# Designing a minibinder for an archaeal ACT domain protein

The target is an ACT domain-containing protein from a Thermoprotei archaeon, and the sequence here may be just one domain of it. The binding site spans helices, strands and loops, mixing hydrophobic side chains with polar and charged ones.

Target sequence: MALIRFSENVQKREELLENKIKDVLANTVISVQTDLVVLTVRKEALLGKFEALLKTIESARFFQLSQGTRTFTLVIARENYEDIISIIGRDSIIDIIDHQTAIILISPHEIIETPGIIAYITSILSSQGINMTQIISCYEDTILILNRYEALKAYQILEELILKMREKK

Starting minibinder, 85 residues: GRIKEFRRMLFSNSSFFLRYIFRNPKEFADFVEEAAKAGLEDVLYWLLILLYAAKNQYGRNSRYAASAQRFIEFVEEYIREAKRQ

Folding the sequences together gives this model.
């Protein structure tokens, strides 16, 4: 009895989640920001420098900052590269990954309460051999950072997926 | 205390932090006030960086840019008051 009821509840939950994922994807639009750079820097490099960084970031077309255990990772627009390097100091930069593109999935509010959508997207891209530099969940946006060549393939896959979800509605 | 917890959230997962503050504006306001009173300028500037990045990403007419703008104005007022001392 408990195993049967548990199995029925899991199947119903999976069907409802699948429908929610399809609805979110059907209402998602893609935005692209090209010509980005990913910088990895020592954590101490940014201490005391946030005010100076803010001046560059206030008008930047794209900026993301993530904290690791010992490092910060910045995703920046190329035109801001020299200013940011000047503020941080070249000696504090551990790694630079050039020629990056952000694919920004702009989704309806329901994505916030739709578990599994990121796993769904990444599973599809992974099955096609797409490698991602970074994935960022920012409020209702899902941001994929990929080199420019992977981004071309990823965009095509995601656009076709979204259009397919819209056709079934 | 609470500043330490919010600092950890802010630095470890900025997207989760943004979702949290949009749902909990009173707790966000308390955090900003406590950080300002404690003289934690780096925390306030980091918060502004994240808020401006969110605003600029979505464009001028997005409801998320408007929400980010409201939080920006709130944080900037505390920074202005601290500098007037």
């Amino acid at each position: 009895m408990a195993l049967i009821r548990f199995s029925e509840n899991v199947q119903k939950r999976e069907e409802l989640l699948e429908n929610k994922i399809k609805d979110v994807l059907a209402n998602t639009v893609i935005s692209v920001q090209t010509d980005l750079v990913v910088l990895t820097v020592r954590k101490e490099a940014l201490l005391g420098k946030f005010e100076a960084l803010l001046k560059t970031i206030e008008s930047a077309r794209f900026f993301q900052l993530s904290q690791g255990t010992r490092t910060f990772t910045l995703v920046i627009a190329r035109e801001n590269y020299e200013d940011i390097i000047s503020i941080i100091g070249r000696d504090s930069i551990i790694d630079i990954i050039d020629h990056q593109t952000a694919i920004i999935l702009i989704s309806p509010h329901e994505i916030i309460e739709t578990p599994g959508i990121i796993a769904y997207i990444t599973s599809i891209l992974s099955s096609q051999g797409i490698n991602m530099t970074q994935i960022i969940s920012c409020y209702e946006d899902t941001i994929l950072i990929l080199n420019r060549y992977e981004a071309l393939k990823a965009y095509q896959i995601l656009e076709e997926l979204i259009l397919k979800m819209r056709e079934k509605k | 205390g609470r500043i330490k917890e919010f600092r950890r959230m802010l630095f470890s997962n900025s997207s989760f932090f943004l979702r949290y503050i949009f749902r909990n504006p009173k707790e966000f306001a308390d955090f900003v006030e406590e950080a300002a009173k404690a003289g934690l300028e780096d925390v306030l500037y980091w918060l502004l960086i994240l808020l401006y990045a969110a605003k600029n990403q979505y464009g001028r007419n997005s409801r998320y840019a408007a929400s980010a703008q409201r939080f920006i104005e709130f944080v900037e007022e505390y920074i202005r008051e601290a500098k007037r001392q």

All structures and binding effects here are computed, with none measured. Each variant makes a few swaps in the binder and is compared with the reference, meaning the best design so far.

## 1. Y45L and I49V

Q: What happens when Y45L and I49V shrink two side chains on binder helix 4?

A: The pair is disfavored by the calculation. In the reference, Y45 lies against target F50, E51 and L54 and hydrogen-bonds to E51, while I49 meets target F50, L54, I57 and F63. The variant has no reliable bound structure, so its contacts are unknown. The starting design stays.

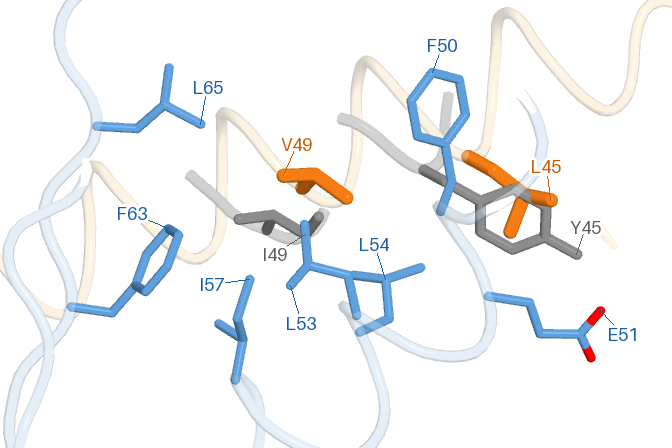
Y45L and I49V near target F50, E51, L54 and F63, with old side chains gray, new ones orange and target residues blue. These views use one predicted model apiece and draw its polar contacts as dashes; some don't hold up in repeat predictions, and the text doesn't count them.

## 2. W46F and N61Q

Q: How does W46F in helix 4 fare alongside the loop swap N61Q?

A: This variant is expected to enhance affinity and becomes the reference. F46 keeps the tryptophan's contacts with target F50 and L65 and adds F72. Backbone hydrogen bonds also appear from binder L10 to target Q67 and from binder F11 to target K43. Position 61 has no lasting contact either way, so a better fit of the smaller ring is plausible, though not isolated.

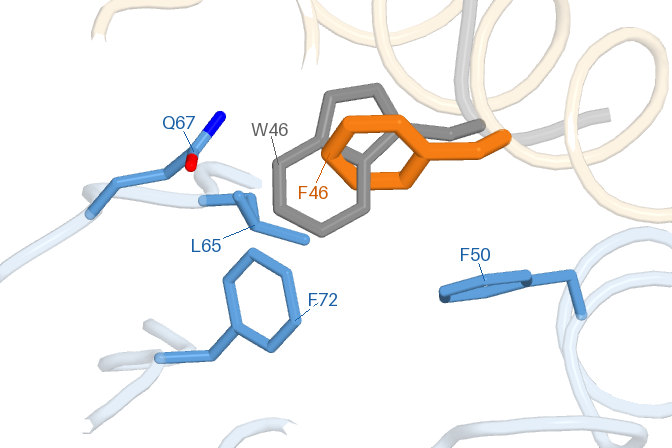
W46F beside target F50, L65, Q67 and F72.

## 3. R19E and A53S

Q: What comes of reversing a helix 2 charge with R19E and adding a helix 4 hydroxyl with A53S?

A: Predicted affinity is about the same, and neither swap is kept. Position 19 trades target I112 for Y139. S53 touches target F63, as the alanine does, and adds a hydrogen bond to its backbone, with no net benefit for the pair.

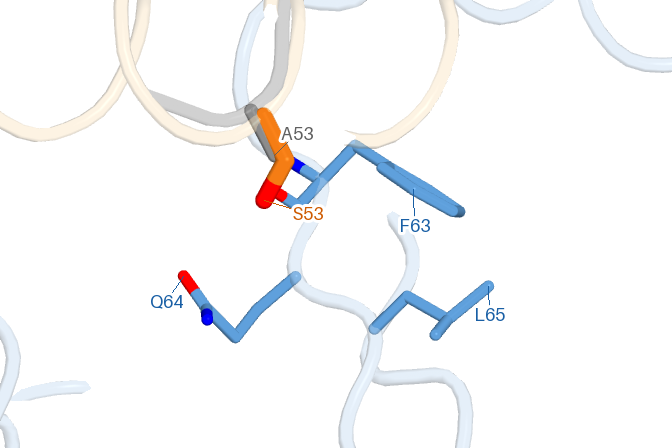
A53S with target F63, Q64 and L65.

## 4. D42W and Y45V

Q: How does helix 4 respond to gaining a ring through D42W and losing one through Y45V?

A: The calculation disfavors the exchange, so the reference stands. The swaps remove the groups that hydrogen-bond to the target's G48 backbone (from D42) and E51 (from Y45). That may be the cost, but the variant cannot be placed on the target with confidence.

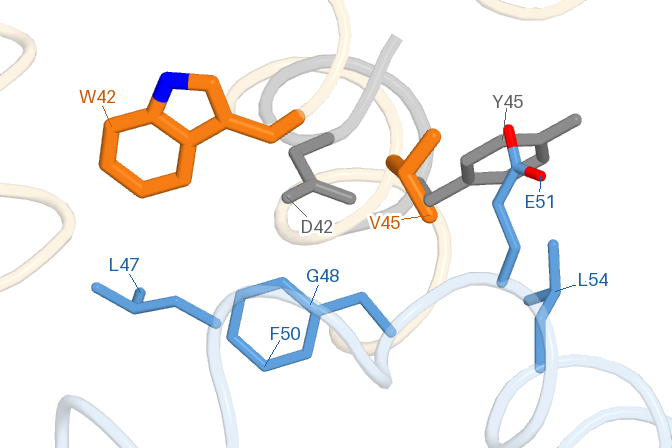
D42W and Y45V near target G48, F50, E51 and L54.

## 5. F11W, L50V and A53S

Q: What does F11W in helix 1 do together with L50V and A53S in helix 4?

A: The trio is favored by the calculation and carried forward. W11 keeps the phenylalanine's contact with target F50, spreads onto K43, L47 and F72, and adds a backbone hydrogen bond to Q67. S53 hydrogen-bonds to target Q64 and the L65 backbone, while binder position 50 gives up a faint contact with L65.

The larger ring seems to suit this mostly hydrophobic patch, and serine the polar groups of the strand, but their shares cannot be separated.

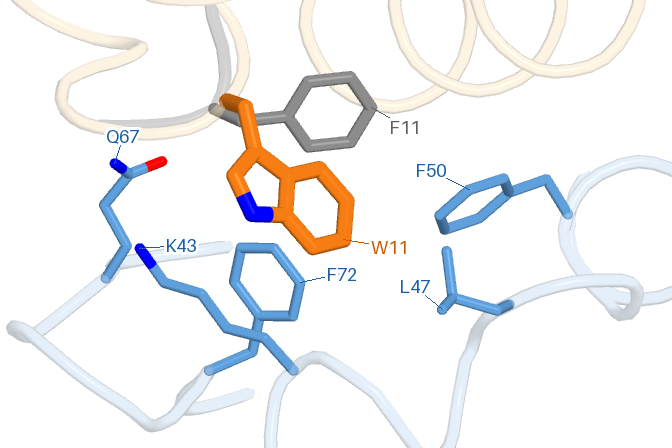
F11W among target K43, L47, F50, Q67 and F72.

## 6. I49A and A54H

Q: What follows from pairing I49A with A54H on helix 4?

A: These swaps are expected to reduce affinity and are dropped. Where I49 spans target F50, L54, I57 and F63, alanine reaches only F50. Binder H54 merely grazes target C138. An underfilled hydrophobic patch is the likely problem, although the histidine may contribute.

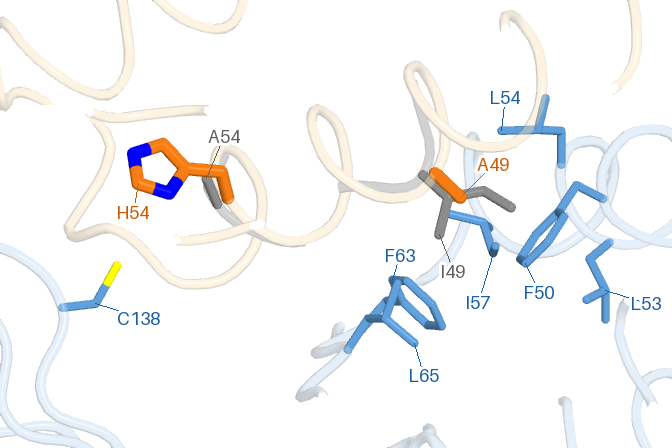
I49A and A54H with target F50, L54, I57, F63 and C138.

## 7. I49W, Q57N and Y58H

Q: What about a bulky I49W, joined by the loop swaps Q57N and Y58H?

A: This combination is disfavored by the calculation, leaving the reference in place. W49 reaches target L46, L53 and L74 but loses L54. N57 preserves the hydrogen bond to target Q64, and H58 keeps target D141 while losing C138. The tryptophan's wider reach does not explain the result; crowding or the altered loop might.

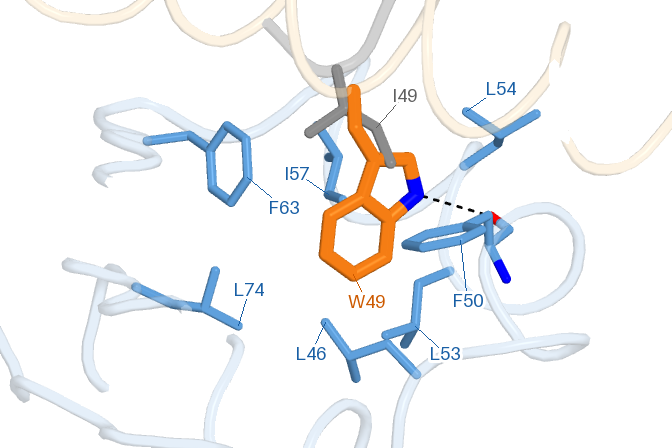
I49W amid target L46, F50, L53, L54, I57, F63 and L74.

## 8. Y45E and Y52M

Q: How does the design fare when Y45E and Y52M replace two helix 4 tyrosines?

A: It is strongly disfavored by the calculation, and both tyrosines stay. M52 retains the contacts with target L54, I57 and E58. E45, however, loses target F50 and the hydrogen bond to E51, setting a negative charge beside that glutamate instead. Repulsion and lost ring packing probably both count.

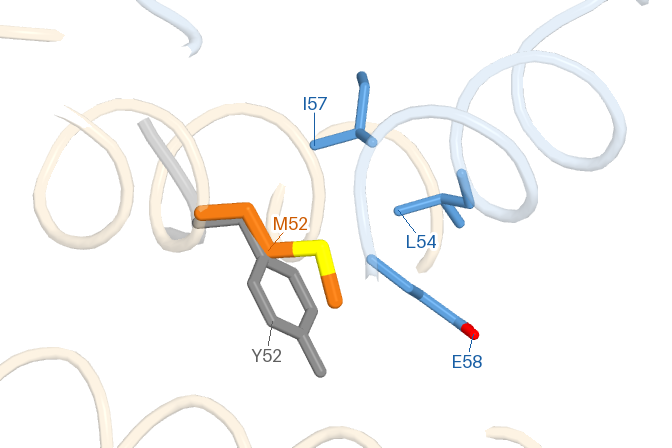
Y52M against target L54, I57 and E58.

## 9. S12Y and S53K

Q: What is the effect of enlarging two serines, with S12Y in helix 1 and S53K in helix 4?

A: A large drop in affinity is predicted, so neither is adopted. Position 12 remains at the fringe of the interface. K53 still bonds to the target's L65 backbone but loses the serine's packing with F63 and Q64 and its hydrogen bond to Q64. Lysine may be too long to sit closely against this strand.

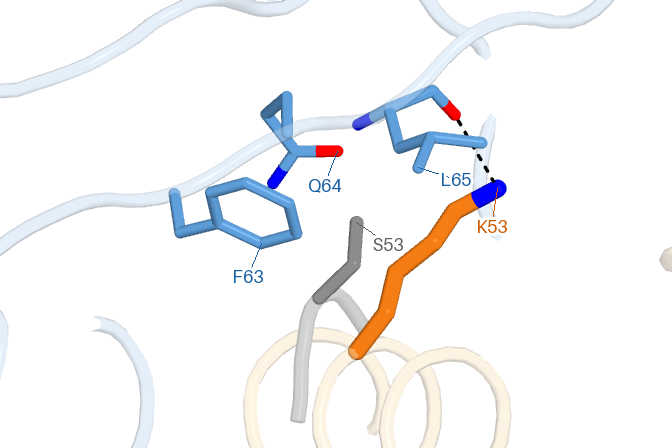
S53K next to target F63, Q64 and L65.

## 10. S14A, N56F and Y64A

Q: Where do the loop swaps S14A and N56F lead, with Y64A in helix 5?

A: The calculation sees little difference, and the reference holds. A14 loses the side-chain hydrogen bond to target Q67 but keeps the backbone one. F56 settles against target F62 and F63, which the asparagine only brushes, and A64 still touches target Y139. Gains and losses may cancel.

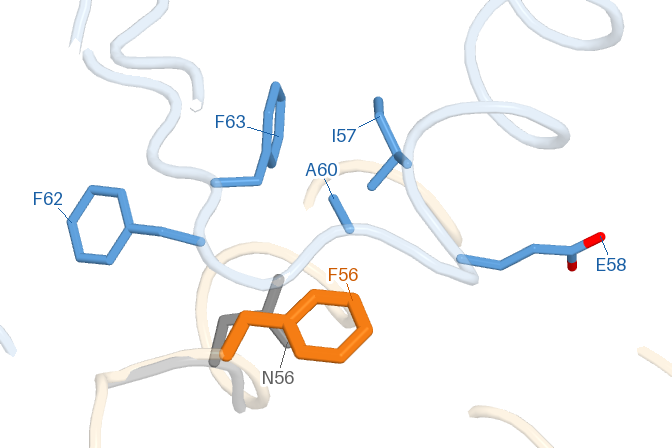
N56F near target I57, A60, F62 and F63.

## 11. F46N and L48F

Q: What do F46N and L48F, both in helix 4, do to the design?

A: They are expected to reduce affinity sharply and are discarded. In the reference, F46 rests on target F50 and F72, and L48 on target L54. No dependable pose emerges for the variant. A polar amide would plausibly suit those aromatic rings poorly, but L48F could share the blame.

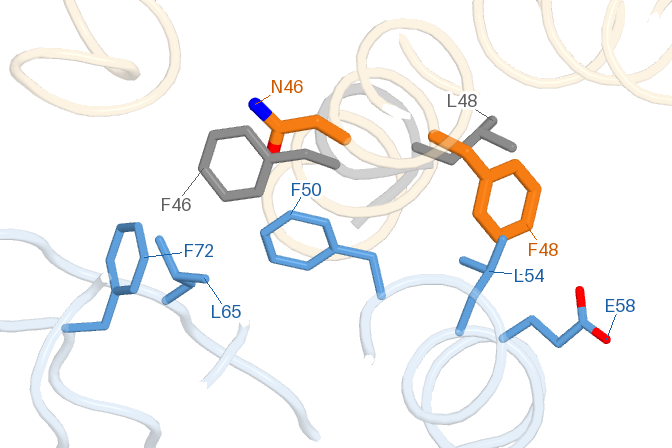
F46N and L48F, with the variant laid onto the earlier design's pose, near target F50, L54 and F72.

## 12. N13Q, R23K and Y45W

Q: How do three conservative swaps fare: N13Q in a loop, R23K in helix 2 and Y45W in helix 4?

A: The set is disfavored by the calculation and left behind. W45 still covers target F50 and E51 but lacks the tyrosine's hydrogen bond to E51. Q13 gains a backbone bond to target Q67, and K23 makes no persistent contact. The missing hydroxyl may matter, as may a lost bond between binder Q57 and target Q64.

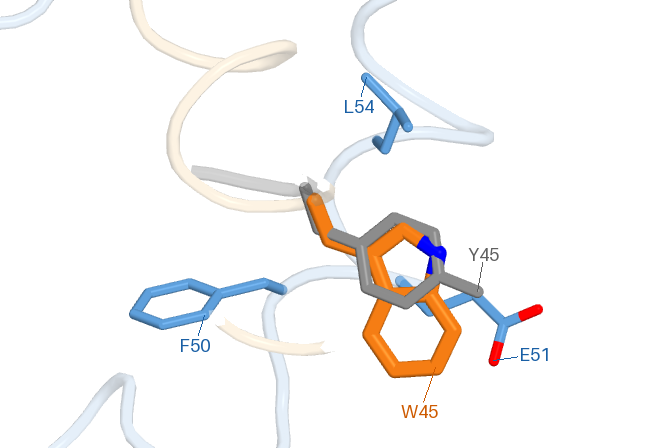
Y45W beside target F50, E51 and L54.

## 13. R19W, D42W and F46Y

Q: What happens when R19W and D42W turn charges into rings and F46Y adds a hydroxyl?

A: Affinity is expected to fall, so the reference is unchanged. W19 picks up target Y139, while W42 only skims target F50. Y46 keeps target F50 and F72, adds L65 and hydrogen-bonds to Q67, but binder S14 loses its backbone bond to that same glutamine. These mixed changes offer no clear explanation.

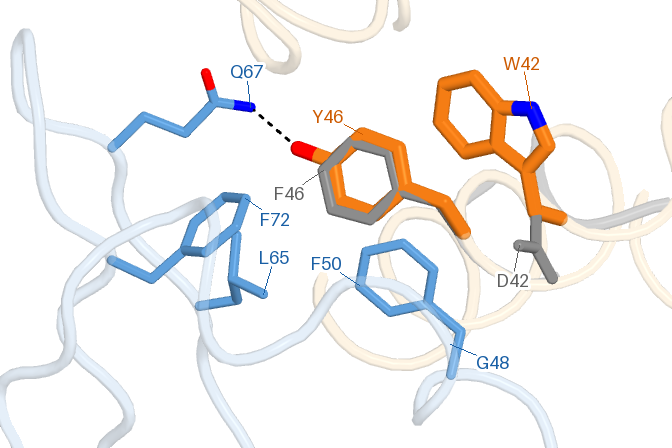
F46Y and D42W with target G48, F50, L65, Q67 and F72.

## 14. S14R, Y58E and Y64V

Q: What results from charging the loops with S14R and Y58E, alongside Y64V in helix 5?

A: The calculation heavily disfavors this variant, and it is set aside. R14 bonds to target Q64 and the L65 backbone in place of Q67. E58 leaves target C138 and D141 for S31 and Q33, while V64 touches target Y139 and E140. Binder Q57 also loses target Q64 and I143. The new contacts apparently fail to make up for the old.

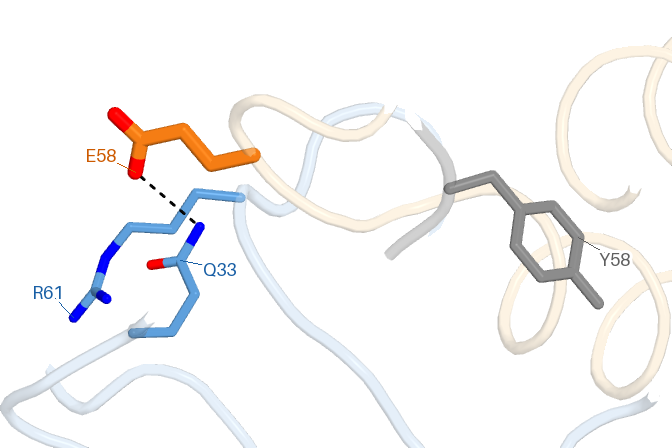
Y58E near target Q33 and R61, with the old binder laid onto the new pose.

## 15. N13D, D42E and R60H

Q: How does D42E in helix 4 perform with the loop swaps N13D and R60H?

A: Together they are expected to enhance affinity, making this the new reference. Where D42 makes only glancing contact, E42 lies against target G48 and F50 and hydrogen-bonds to the G48 backbone, presumably thanks to its extra length. H60, unlike the arginine, meets target I106 and bonds to D141. D13 stays peripheral. Either new foothold could account for the gain.

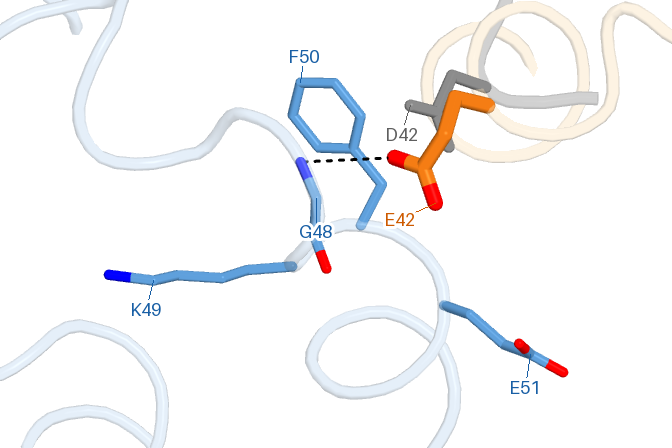
D42E alongside target G48, K49, F50 and E51.

## 16. E42I and N56K

Q: What if E42I removes a charge from helix 4 and N56K adds one to the following loop?

A: The pair is expected to reduce affinity greatly and is not kept. I42 retains target F50, but its side chain cannot hydrogen-bond to G48. K56 gains bonds to the target backbone at I57, E58 and A60, while binder H60 loses target I106 and D141. The losses at binder positions 42 and 60 may outweigh the lysine's bonds.

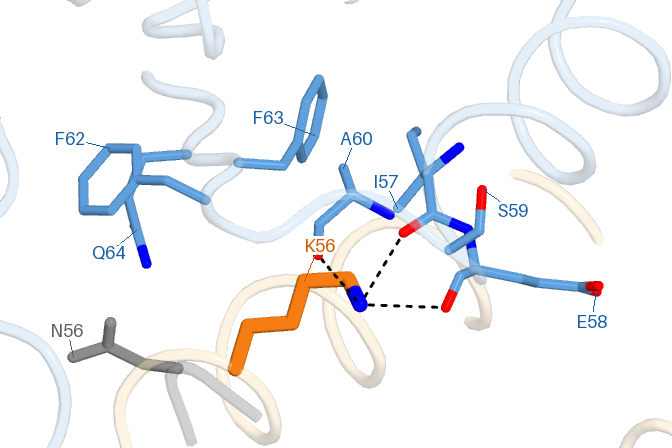
N56K near target I57, E58, A60 and Q64.

## 17. I49V and G59A

Q: How does I49V fare when its partner is the loop swap G59A?

A: The variant is neither favored nor disfavored by the calculation, so the reference remains. Like isoleucine, V49 reaches target F50, L54, I57 and F63, while A59 has no stable contact. This hints that Y45L is the costlier swap in variant 1, though the surrounding sequence differs.

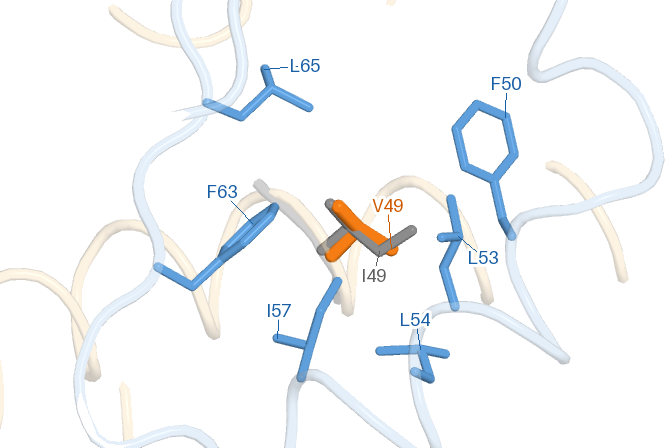
I49V facing target F50, L54, I57 and F63.

## 18. I49V, H60N and Y64Q

Q: What does I49V give with H60N in the loop and Y64Q in helix 5?

A: Expected affinity is essentially unchanged, and the swaps are not taken up. V49 again preserves the hydrophobic contacts. N60 loses target I106 and D141, while binder Q64 keeps target Y139, loses C138 and hydrogen-bonds to E140. The histidine's contacts therefore look replaceable.

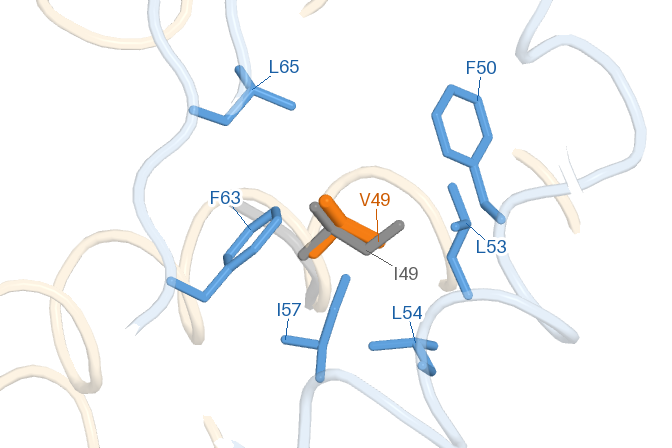
I49V with target F50, L53, L54, I57, F63 and L65.

## The best design

Variant 15 is the best overall, and the calculation favors it over the start by a wide margin. It carries F11W, N13D, D42E, W46F, L50V, A53S, R60H and N61Q, and its interface is predicted with confidence.

Final sequence: GRIKEFRRMLWSDSSFFLRYIFRNPKEFADFVEEAAKAGLEEVLYFLLIVLYSAKNQYGHQSRYAASAQRFIEFVEEYIREAKRQ

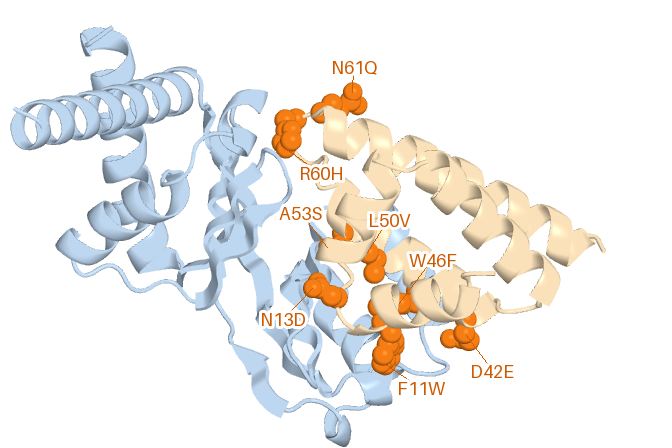
The whole final complex, with the target pale blue, the binder pale orange and side chains that differ from the start as orange spheres.

## What this target wants from a binder

The predictions favor a helix laid across the hydrophobic surface of target F50, L54, I57, F63 and F72. Binder F46, L48, I49 and Y52 cover it, and W11 from helix 1 extends the cover to target K43 and L47. Because swaps come in groups, each preference is an inference. Fit appears to matter more than bulk: the preferred designs have phenylalanine at binder position 46 and a medium, branched side chain, isoleucine or valine, at 49.

Around that core, the calculation favors polar groups with suitable reach: binder E42 to the target's G48 backbone, Y45 to target E51, and a small S53 to target Q64 and L65. The binder backbone around positions 11 to 14 holds target K43 and Q67. Binder positions 60 and 64 seem more forgiving.

The predictions argue against an acid at binder position 45 or 58, lysine at 53, asparagine at 46, alanine or tryptophan at 49, and hydrophobic replacements at 42. Several disfavored variants gain contacts, so any new contact needs weighing against those it displaces.